The target is an acyl carrier protein from the PVC group of bacteria.

Target sequence: MTEEKLESRLKKMVVRRLFMKIDPDSIDAGKSLVDDYGVDSVSLLELVVGLEEEFGIKVEDQEFDVNNFRTIEALAEFVRSKQQPS

Starting nanobody binder, numbered sequentially along the chain: QVKLQESGGGLVQPGGSLRLSCASSVPISSLLRMGWYRQAPGKQRELVAGIFINGRIRYADSVKGRFTISRDDAKNTVFLQMNSLTTEDTAVYYCNAMNIIDDRLYRYWGQGTQVTVSS

Folding the sequences together gives this model.
């Protein structure tokens, strides 16, 4: 999956799962979901679950760092790292 | 440390029902999410159902309409009602809790309860 397609898919997932009232394409992939878009701790957990359900990856406890889940760019990097063949 | 204890698993015929329970050693109102996962032999653990502290519920597509997750805060217990079971539901079912404390994810797992659907 291309970088642009992955980020677009992640923006759509974020808007859908969090019931955000914005166009997914308007999300700046580099801006903080927490600080700039008001995403709270329950919403961050929604995204962890969303990654596991929609991308078929497993988020291990030691792999979670809020900084890695703060932006669409960080989410995309995390998904790519988990989907690569070992 | 949060401890989770599942119960209610067992052997059931196709089309039957089971109700799983997960008792928590802490108030479940202190946990951001609780849920059920399952793992069949040779497969990856998969989400079955989740319930968030704000009341939002998610189900895997394969169980929608057949399974119901619920919680009882007074009993510190989460339930999974499983109806219309098929052999494809055979798995070890794990209770899960999630929290974020000081920007770190915490996940807690029970030991699992076996559900076997067989004629």
């Amino acid at each position: 999956m291309t970088e642009e397609k992955l980020e677009s898919r992640l923006k759509k997932m974020v808007v859908r799962r969090l019931f955000m009232k914005i166009d997914p394409d308007s999300i700046d992939a580099g801006k903080s979901l927490v600080d700039d878009y008001g995403v709270d701790s329950v919403s961050l957990l929604e995204l962890v679950v969303g990654l596991e359900e929609e991308f078929g990856i497993k988020v291990e406890d030691q792999e979670f760092d809020v900084n890695n889940f703060r932006t669409i760019e960080a989410l995309a990097e995390f998904v790519r790292s988990k989907q690569q063949p070992s | 440390q949060v401890k989770l204890q599942e119960s209610g698993g067992g052997l059931v015929q196709p089309g039957g029902s089971l109700r799983l329970s997960c008792a928590s050693s802490v108030p479940i109102s202190s946990l951001l999410r609780m849920g059920w996962y399952r793992q069949a032999p040779g497969k990856q653990r998969e989400l079955v159902a989740g319930i968030f502290i704000n009341g939002r519920i998610r189900y895997a597509d394969s169980v929608k309409g057949r399974f119901t997750i619920s919680r009882d805060d007074a009993k510190n217990t989460v339930f999974l009602q499983m109806n219309s079971l098929t052999t494809e539901d055979t798995a070890v079912y794990y209770c899960n809790a999630m929290n974020i404390i000081d920007d770190r994810l915490y996940r807690y797992w029970g030991q699992g309860t076996q559900v076997t659907v067989s004629s």

All structures and binding outcomes here are computed predictions, and none has been measured.

Trial 1 makes M98L+I100Q in CDR3 of the starting binder, the initial baseline. M98 rests on target L45, and I100 on target S41, L45 and F64. The variant is predicted to bind far less tightly than the baseline. No reliable pose emerges. A polar glutamine may suit this greasy patch poorly, but neither mutation is tested alone.

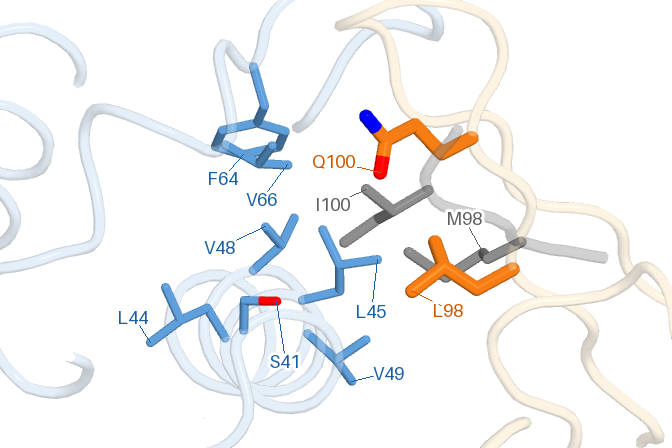
M98L+I100Q near target S41, L45 and F64, with old side chains gray, new ones orange and target residues blue. Throughout, dashed lines are the polar contacts of just the one model drawn; the discussion ignores those that don't recur across predictions.

Trial 2 makes N54L+R56K+R58G in CDR2. N54 grazes target V42, and both arginines form salt bridges with target E46. R56 also touches target F19, while R58 hydrogen-bonds to the backbone of target R17. With these mutations, predicted binding is compromised. The pose is uncertain, though weaker charge pairing with target E46 is a plausible cause.

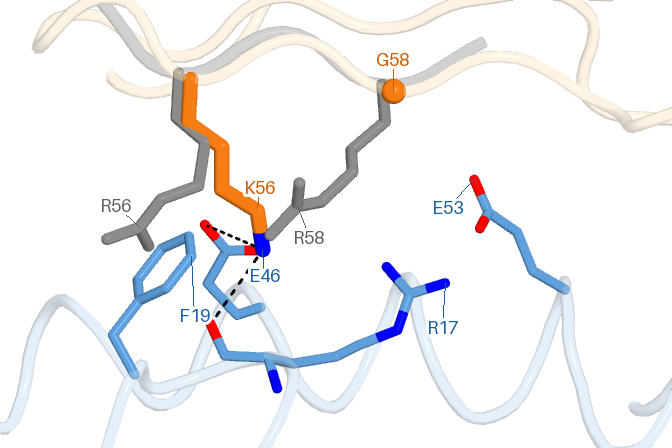
R56K+R58G near target R17, F19 and E46.

Trial 3 makes R58F alone, replacing the arginine that reaches target E46 and R17. Predicted binding after R58F is weaker, with no dependable pose. The arginine's salt bridge and hydrogen bond probably outweigh any repulsion from target R17, and phenylalanine can supply neither.

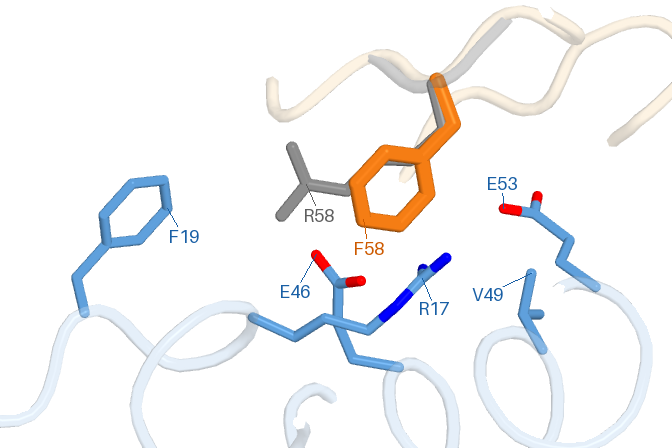
R58F near target R17, F19 and E46.

Trial 4 makes L105R in CDR3, where the leucine lies against target F64. The variant shows reduced binding in the prediction and cannot be placed reliably. Burying a charge beside that aromatic ring is likely costly.

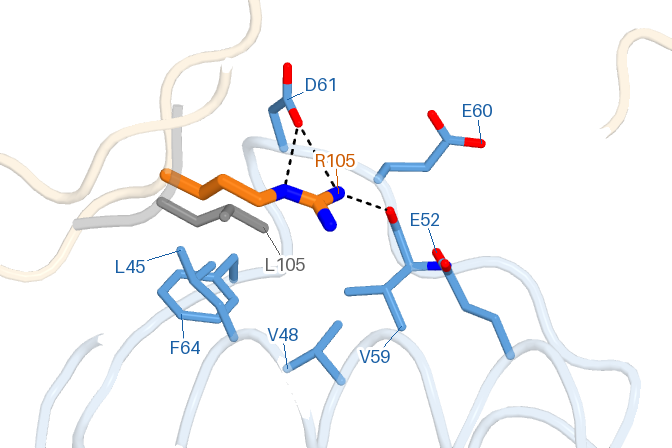
L105R near target L45, V48 and F64.

Trial 5 makes R58M+L105H, changing the binder's partners for target E46 and F64 respectively. Modelled engagement of the target wanes. The pose is unresolved, but the result fits a need for charge at binder position 58 and a nonpolar group at 105.

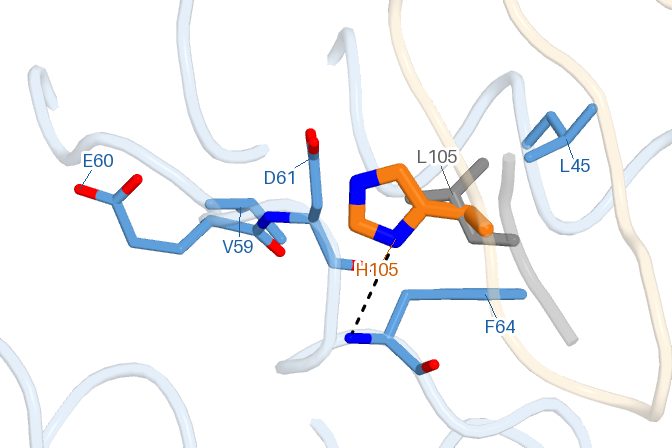
L105H near target L45, D61 and F64.

Trial 6 makes F52Y+D102G. F52 in CDR2 covers target V42, L45 and E46, while D102 in CDR3 has no lasting contact. The variant is predicted to bind more tightly and becomes the baseline. Y52 keeps the ring's contacts and adds a hydrogen bond to target E46, and G102 just reaches target V66. Binder D103 gains a backbone-to-backbone hydrogen bond with target V66, while R56 eases off target F19. Both the added hydroxyl and a more flexible loop may contribute.

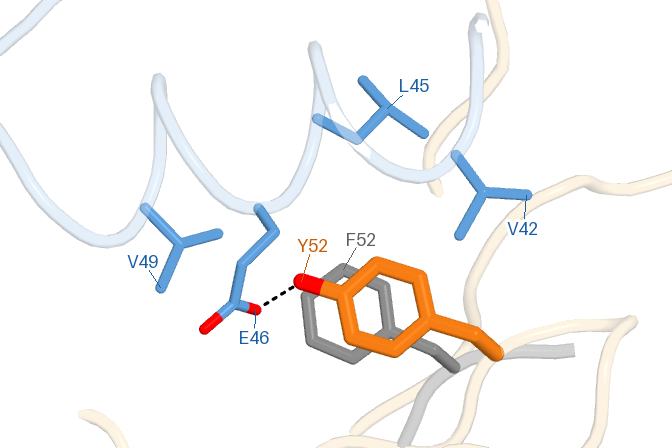
F52Y near target V42, L45 and E46.

Trial 7 makes I100Y, where the isoleucine now nestles against target S41, L44, L45 and V66. With this mutation, binding is expected to be compromised. Y100 hydrogen-bonds to the backbone of target S41 but gives up target L44. Binder L32 loses target S41, although I53 gains target V42 and L105 forms a backbone hydrogen bond with target F64. The larger ring may fit these surroundings less well, but the contacts give no clear answer.

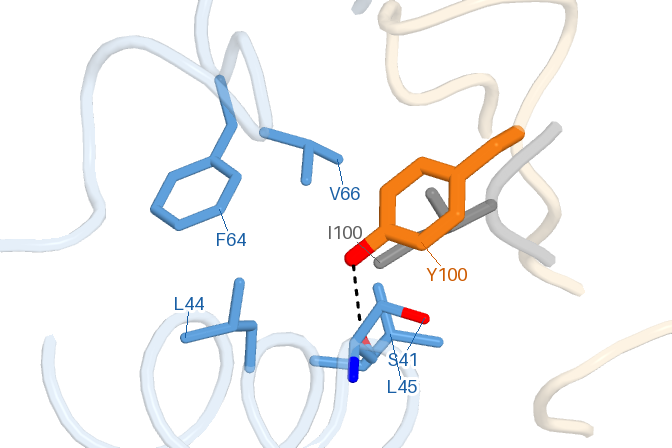
I100Y near target S41, L44, L45 and V66.

Trial 8 makes R107Q in CDR3. The arginine forms a salt bridge with target E52 and leans on target D61. Computed binding after R107Q is much weaker, and no trustworthy pose is found. Neutral glutamine cannot keep the salt bridge, which suggests that this acidic region needs a positive partner.

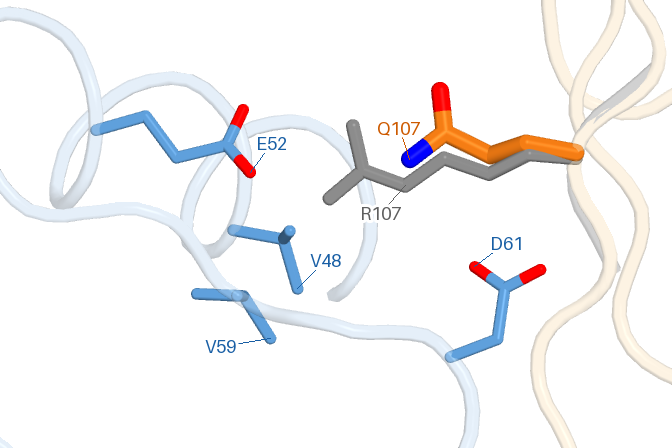
R107Q near target E52, V59 and D61.

Trial 9 makes R56L. In this baseline R56 only skims target R17, L18, F19, S43 and E46. The variant shows improved predicted binding and becomes the baseline. L56 merely brushes target F19, but binder R104 gains a hydrogen bond to the backbone of target D61, and L105 settles onto target L45 and V48. Shedding a loosely engaged charge near target R17 may let the binder seat better.

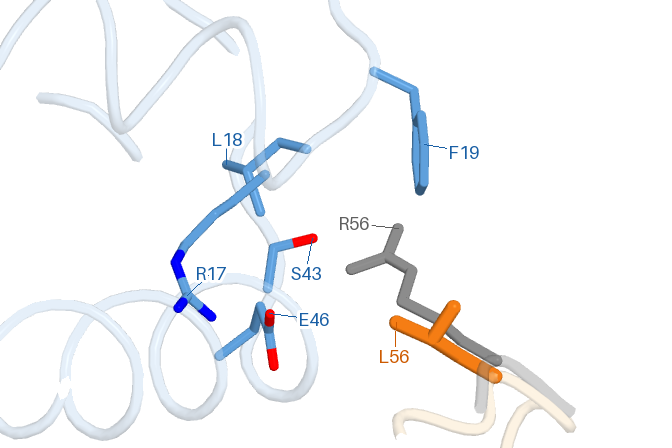
R56L near target R17, F19 and E46.

Trial 10 makes I100Y on the new baseline, where I100 touches target S41, L44 and L45. Modelled engagement wanes sharply. Y100 again bonds to the backbone of target S41 and loses target L44, lying instead on target L45, F64 and V66. Binder I53 and N54 gain contacts, but L32 leaves target S41, and R58 and R104 lose their hydrogen bonds to the target backbone. The ring may be shifting the binder's whole seating in this context.

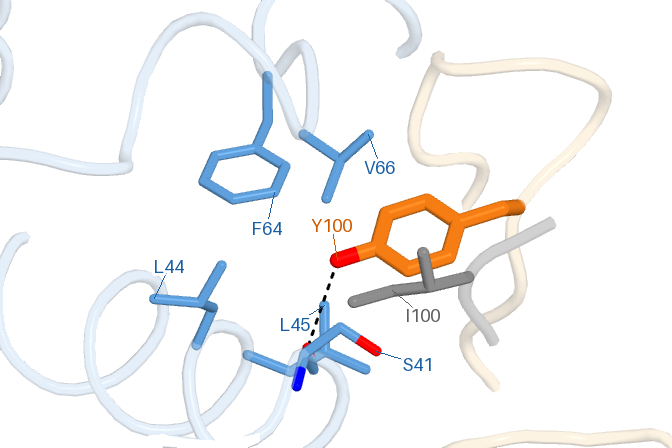
I100Y near target S41, L45, F64 and V66.

Trial 11 makes N99D+I100Y+L105F. N99 grazes target L45, and I100 touches target S41, L44 and L45. L105 contacts target L45, V48, F64, V66 and F69, with a backbone hydrogen bond to target F64. The variant is predicted to bind more tightly and becomes the baseline. D99 has no stable contact, and Y100 lies on target S41 and V66. F105 keeps the backbone bond and sits among target L44, L45, F64 and V66. Binder L32, R33 and M98 gain target V42, L45 and F64 respectively. F105 may make Y100 acceptable by taking over the contact with target L44, though no single mutation can be credited.

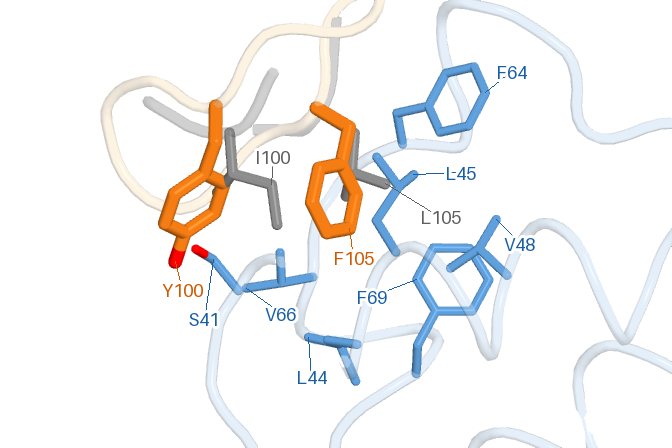
I100Y+L105F near target S41, L44, L45, F64 and V66.

Trial 12 makes Y52F, removing the hydroxyl that bonds to target E46. With this mutation, predicted binding is severely compromised. F52 still covers target V42, L45 and E46, but the hydrogen bond is gone and binder D103 no longer rests against target V66. Since only the hydroxyl differs, its bond probably matters greatly.

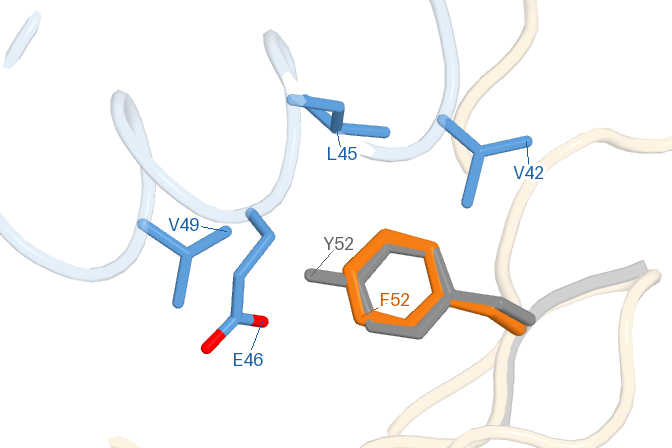
Y52F near target V42, L45 and E46.

Trial 13 makes L32F+Y52F. L32 in CDR1 touches target S41, V42 and L45, and Y52 bonds to target E46. Computed binding after L32F+Y52F is much weaker. Both phenylalanines keep their predecessors' neighbours. Binder R58 gains target F19, while R33 loses target V49 and R104 loses target F64. The missing hydroxyl could explain the drop by itself, leaving the effect of L32F unclear.

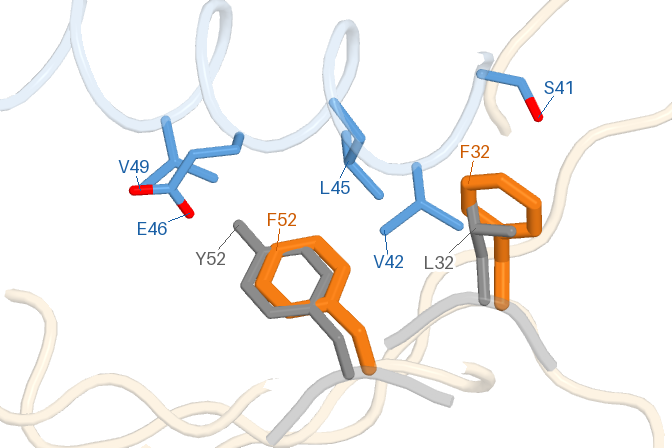
L32F+Y52F near target S41, V42, L45 and E46.

Trial 14 makes Y52V+R104K+R107S. Y52 bonds to target E46, R104 to the backbone of target D61, and R107 pairs with target E52. Both arginines also touch target F64. The variant shows greatly reduced predicted binding and has no settled pose. It removes the hydroxyl and the charge whose separate losses are each costly, so it says little about R104K.

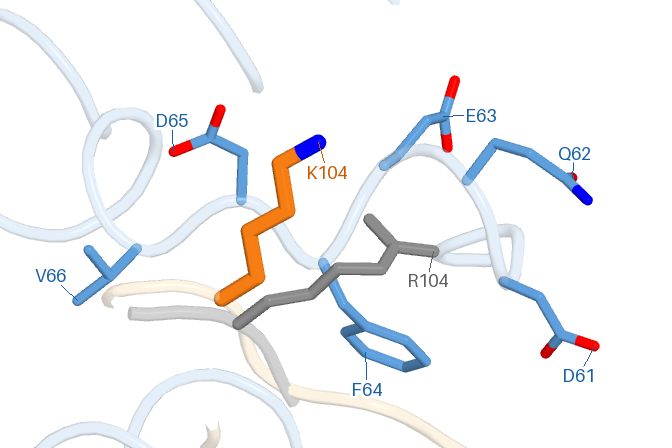
R104K near target D61 and F64.

Trial 15 makes R33Y+Y52F+D103G. R33 in CDR1 lies on target L45 and V49, Y52 bonds to target E46, and D103 holds target V66 through packing and a backbone hydrogen bond. Modelled engagement falls steeply. Y33 keeps the arginine's contacts, F52 adds target V49, and binder Y37 bonds to target E52. However, G103 scarcely reaches target V66, and binder L32, Y100 and R104 lose target S41, V66 and F64 respectively. A looser CDR3 may compound the loss of the hydroxyl.

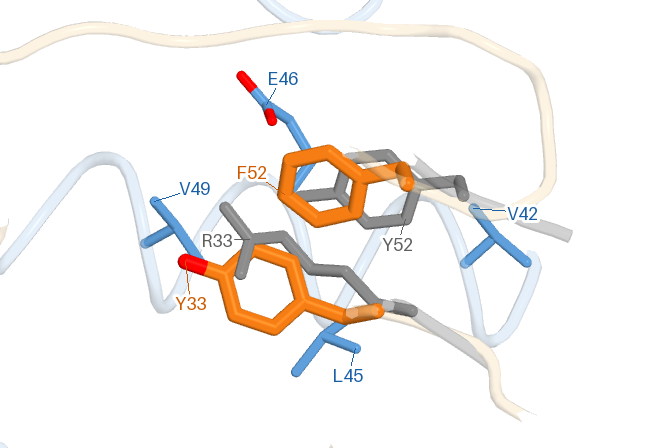
R33Y+Y52F near target L45, E46 and V49.

Trial 16 makes I53P+F105I. I53 in CDR2 brushes target V42, while F105 sits among target L44, L45, F64 and V66. The variant is predicted to bind far less tightly than the baseline, and its placement is uncertain. Branched isoleucine may fill the patch poorly, or proline may distort CDR2.

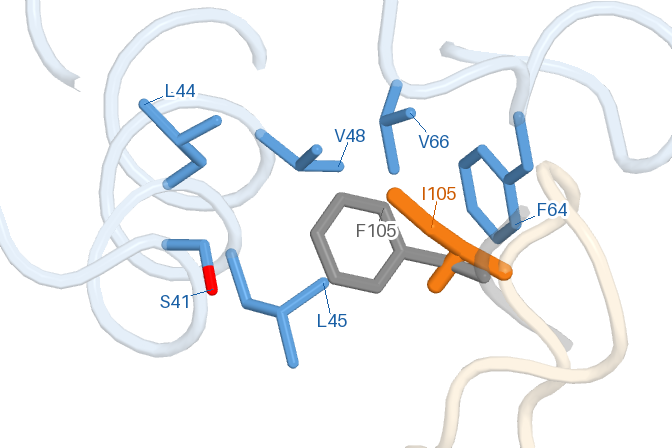
F105I near target L44, L45, F64 and V66.

Trial 17 makes R104Q+F105Y. R104 bonds to the backbone of target D61, and both old residues touch target F64. With these mutations, binding is expected to be severely compromised. No convincing pose is available to show whether a hydroxyl in the nonpolar patch or the loss of the arginine is responsible.

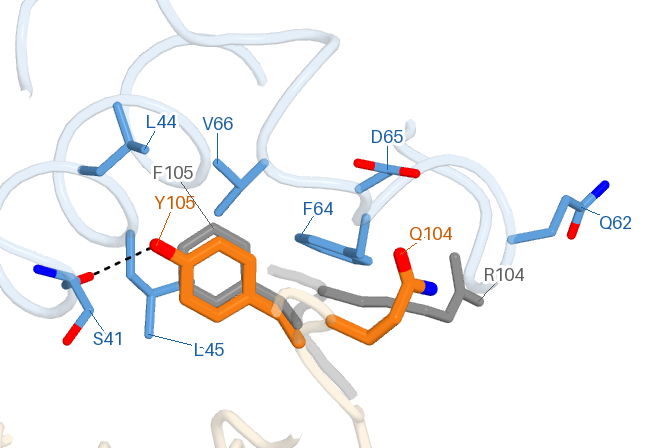
R104Q+F105Y near target L44, L45, F64 and V66.

The best design overall comes from trial 11 and carries F52Y+R56L+N99D+I100Y+D102G+L105F. It is predicted to bind far better than the starting binder, with a confidently modelled interface.

Final sequence: QVKLQESGGGLVQPGGSLRLSCASSVPISSLLRMGWYRQAPGKQRELVAGIYINGLIRYADSVKGRFTISRDDAKNTVFLQMNSLTTEDTAVYYCNAMDYIGDRFYRYWGQGTQVTVSS

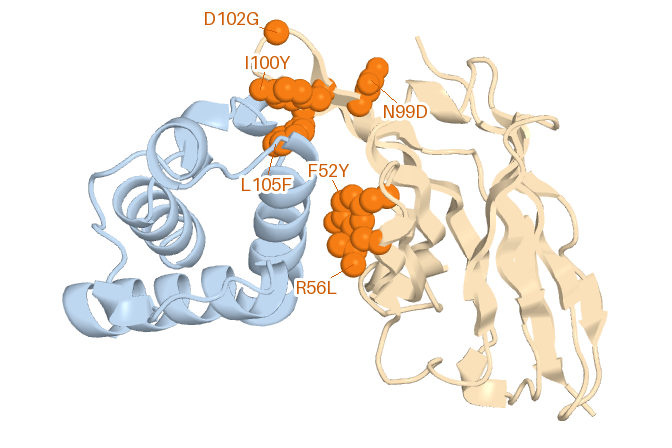
The final complex, with the target pale blue, the binder pale orange and side chains that differ from the start as orange spheres.

The predictions favor a binder that covers the hydrophobic surface of target V42, L44, L45, F64 and V66 and supplies polar partners for the neighbouring glutamates. Binder L32, Y52, M98, Y100 and F105 provide the cover. The clearest polar preferences are tyrosine at binder position 52 and arginine at 58, both facing target E46, and arginine at 107 facing target E52. Binder D103, R104 and F105 also tie CDR3 to the target backbone. Position 105 appears to suit leucine or phenylalanine, and peripheral position 56 does better with leucine than arginine.

The predictions argue against removing the binder's hydroxyl at 52, neutralizing 58 or 107, or placing a charge at 105. Histidine, tyrosine and isoleucine at 105 are also suspect, although each is seen only alongside another mutation. Tyrosine at 100 is disfavored on its own, and features in an improved design only together with N99D+L105F.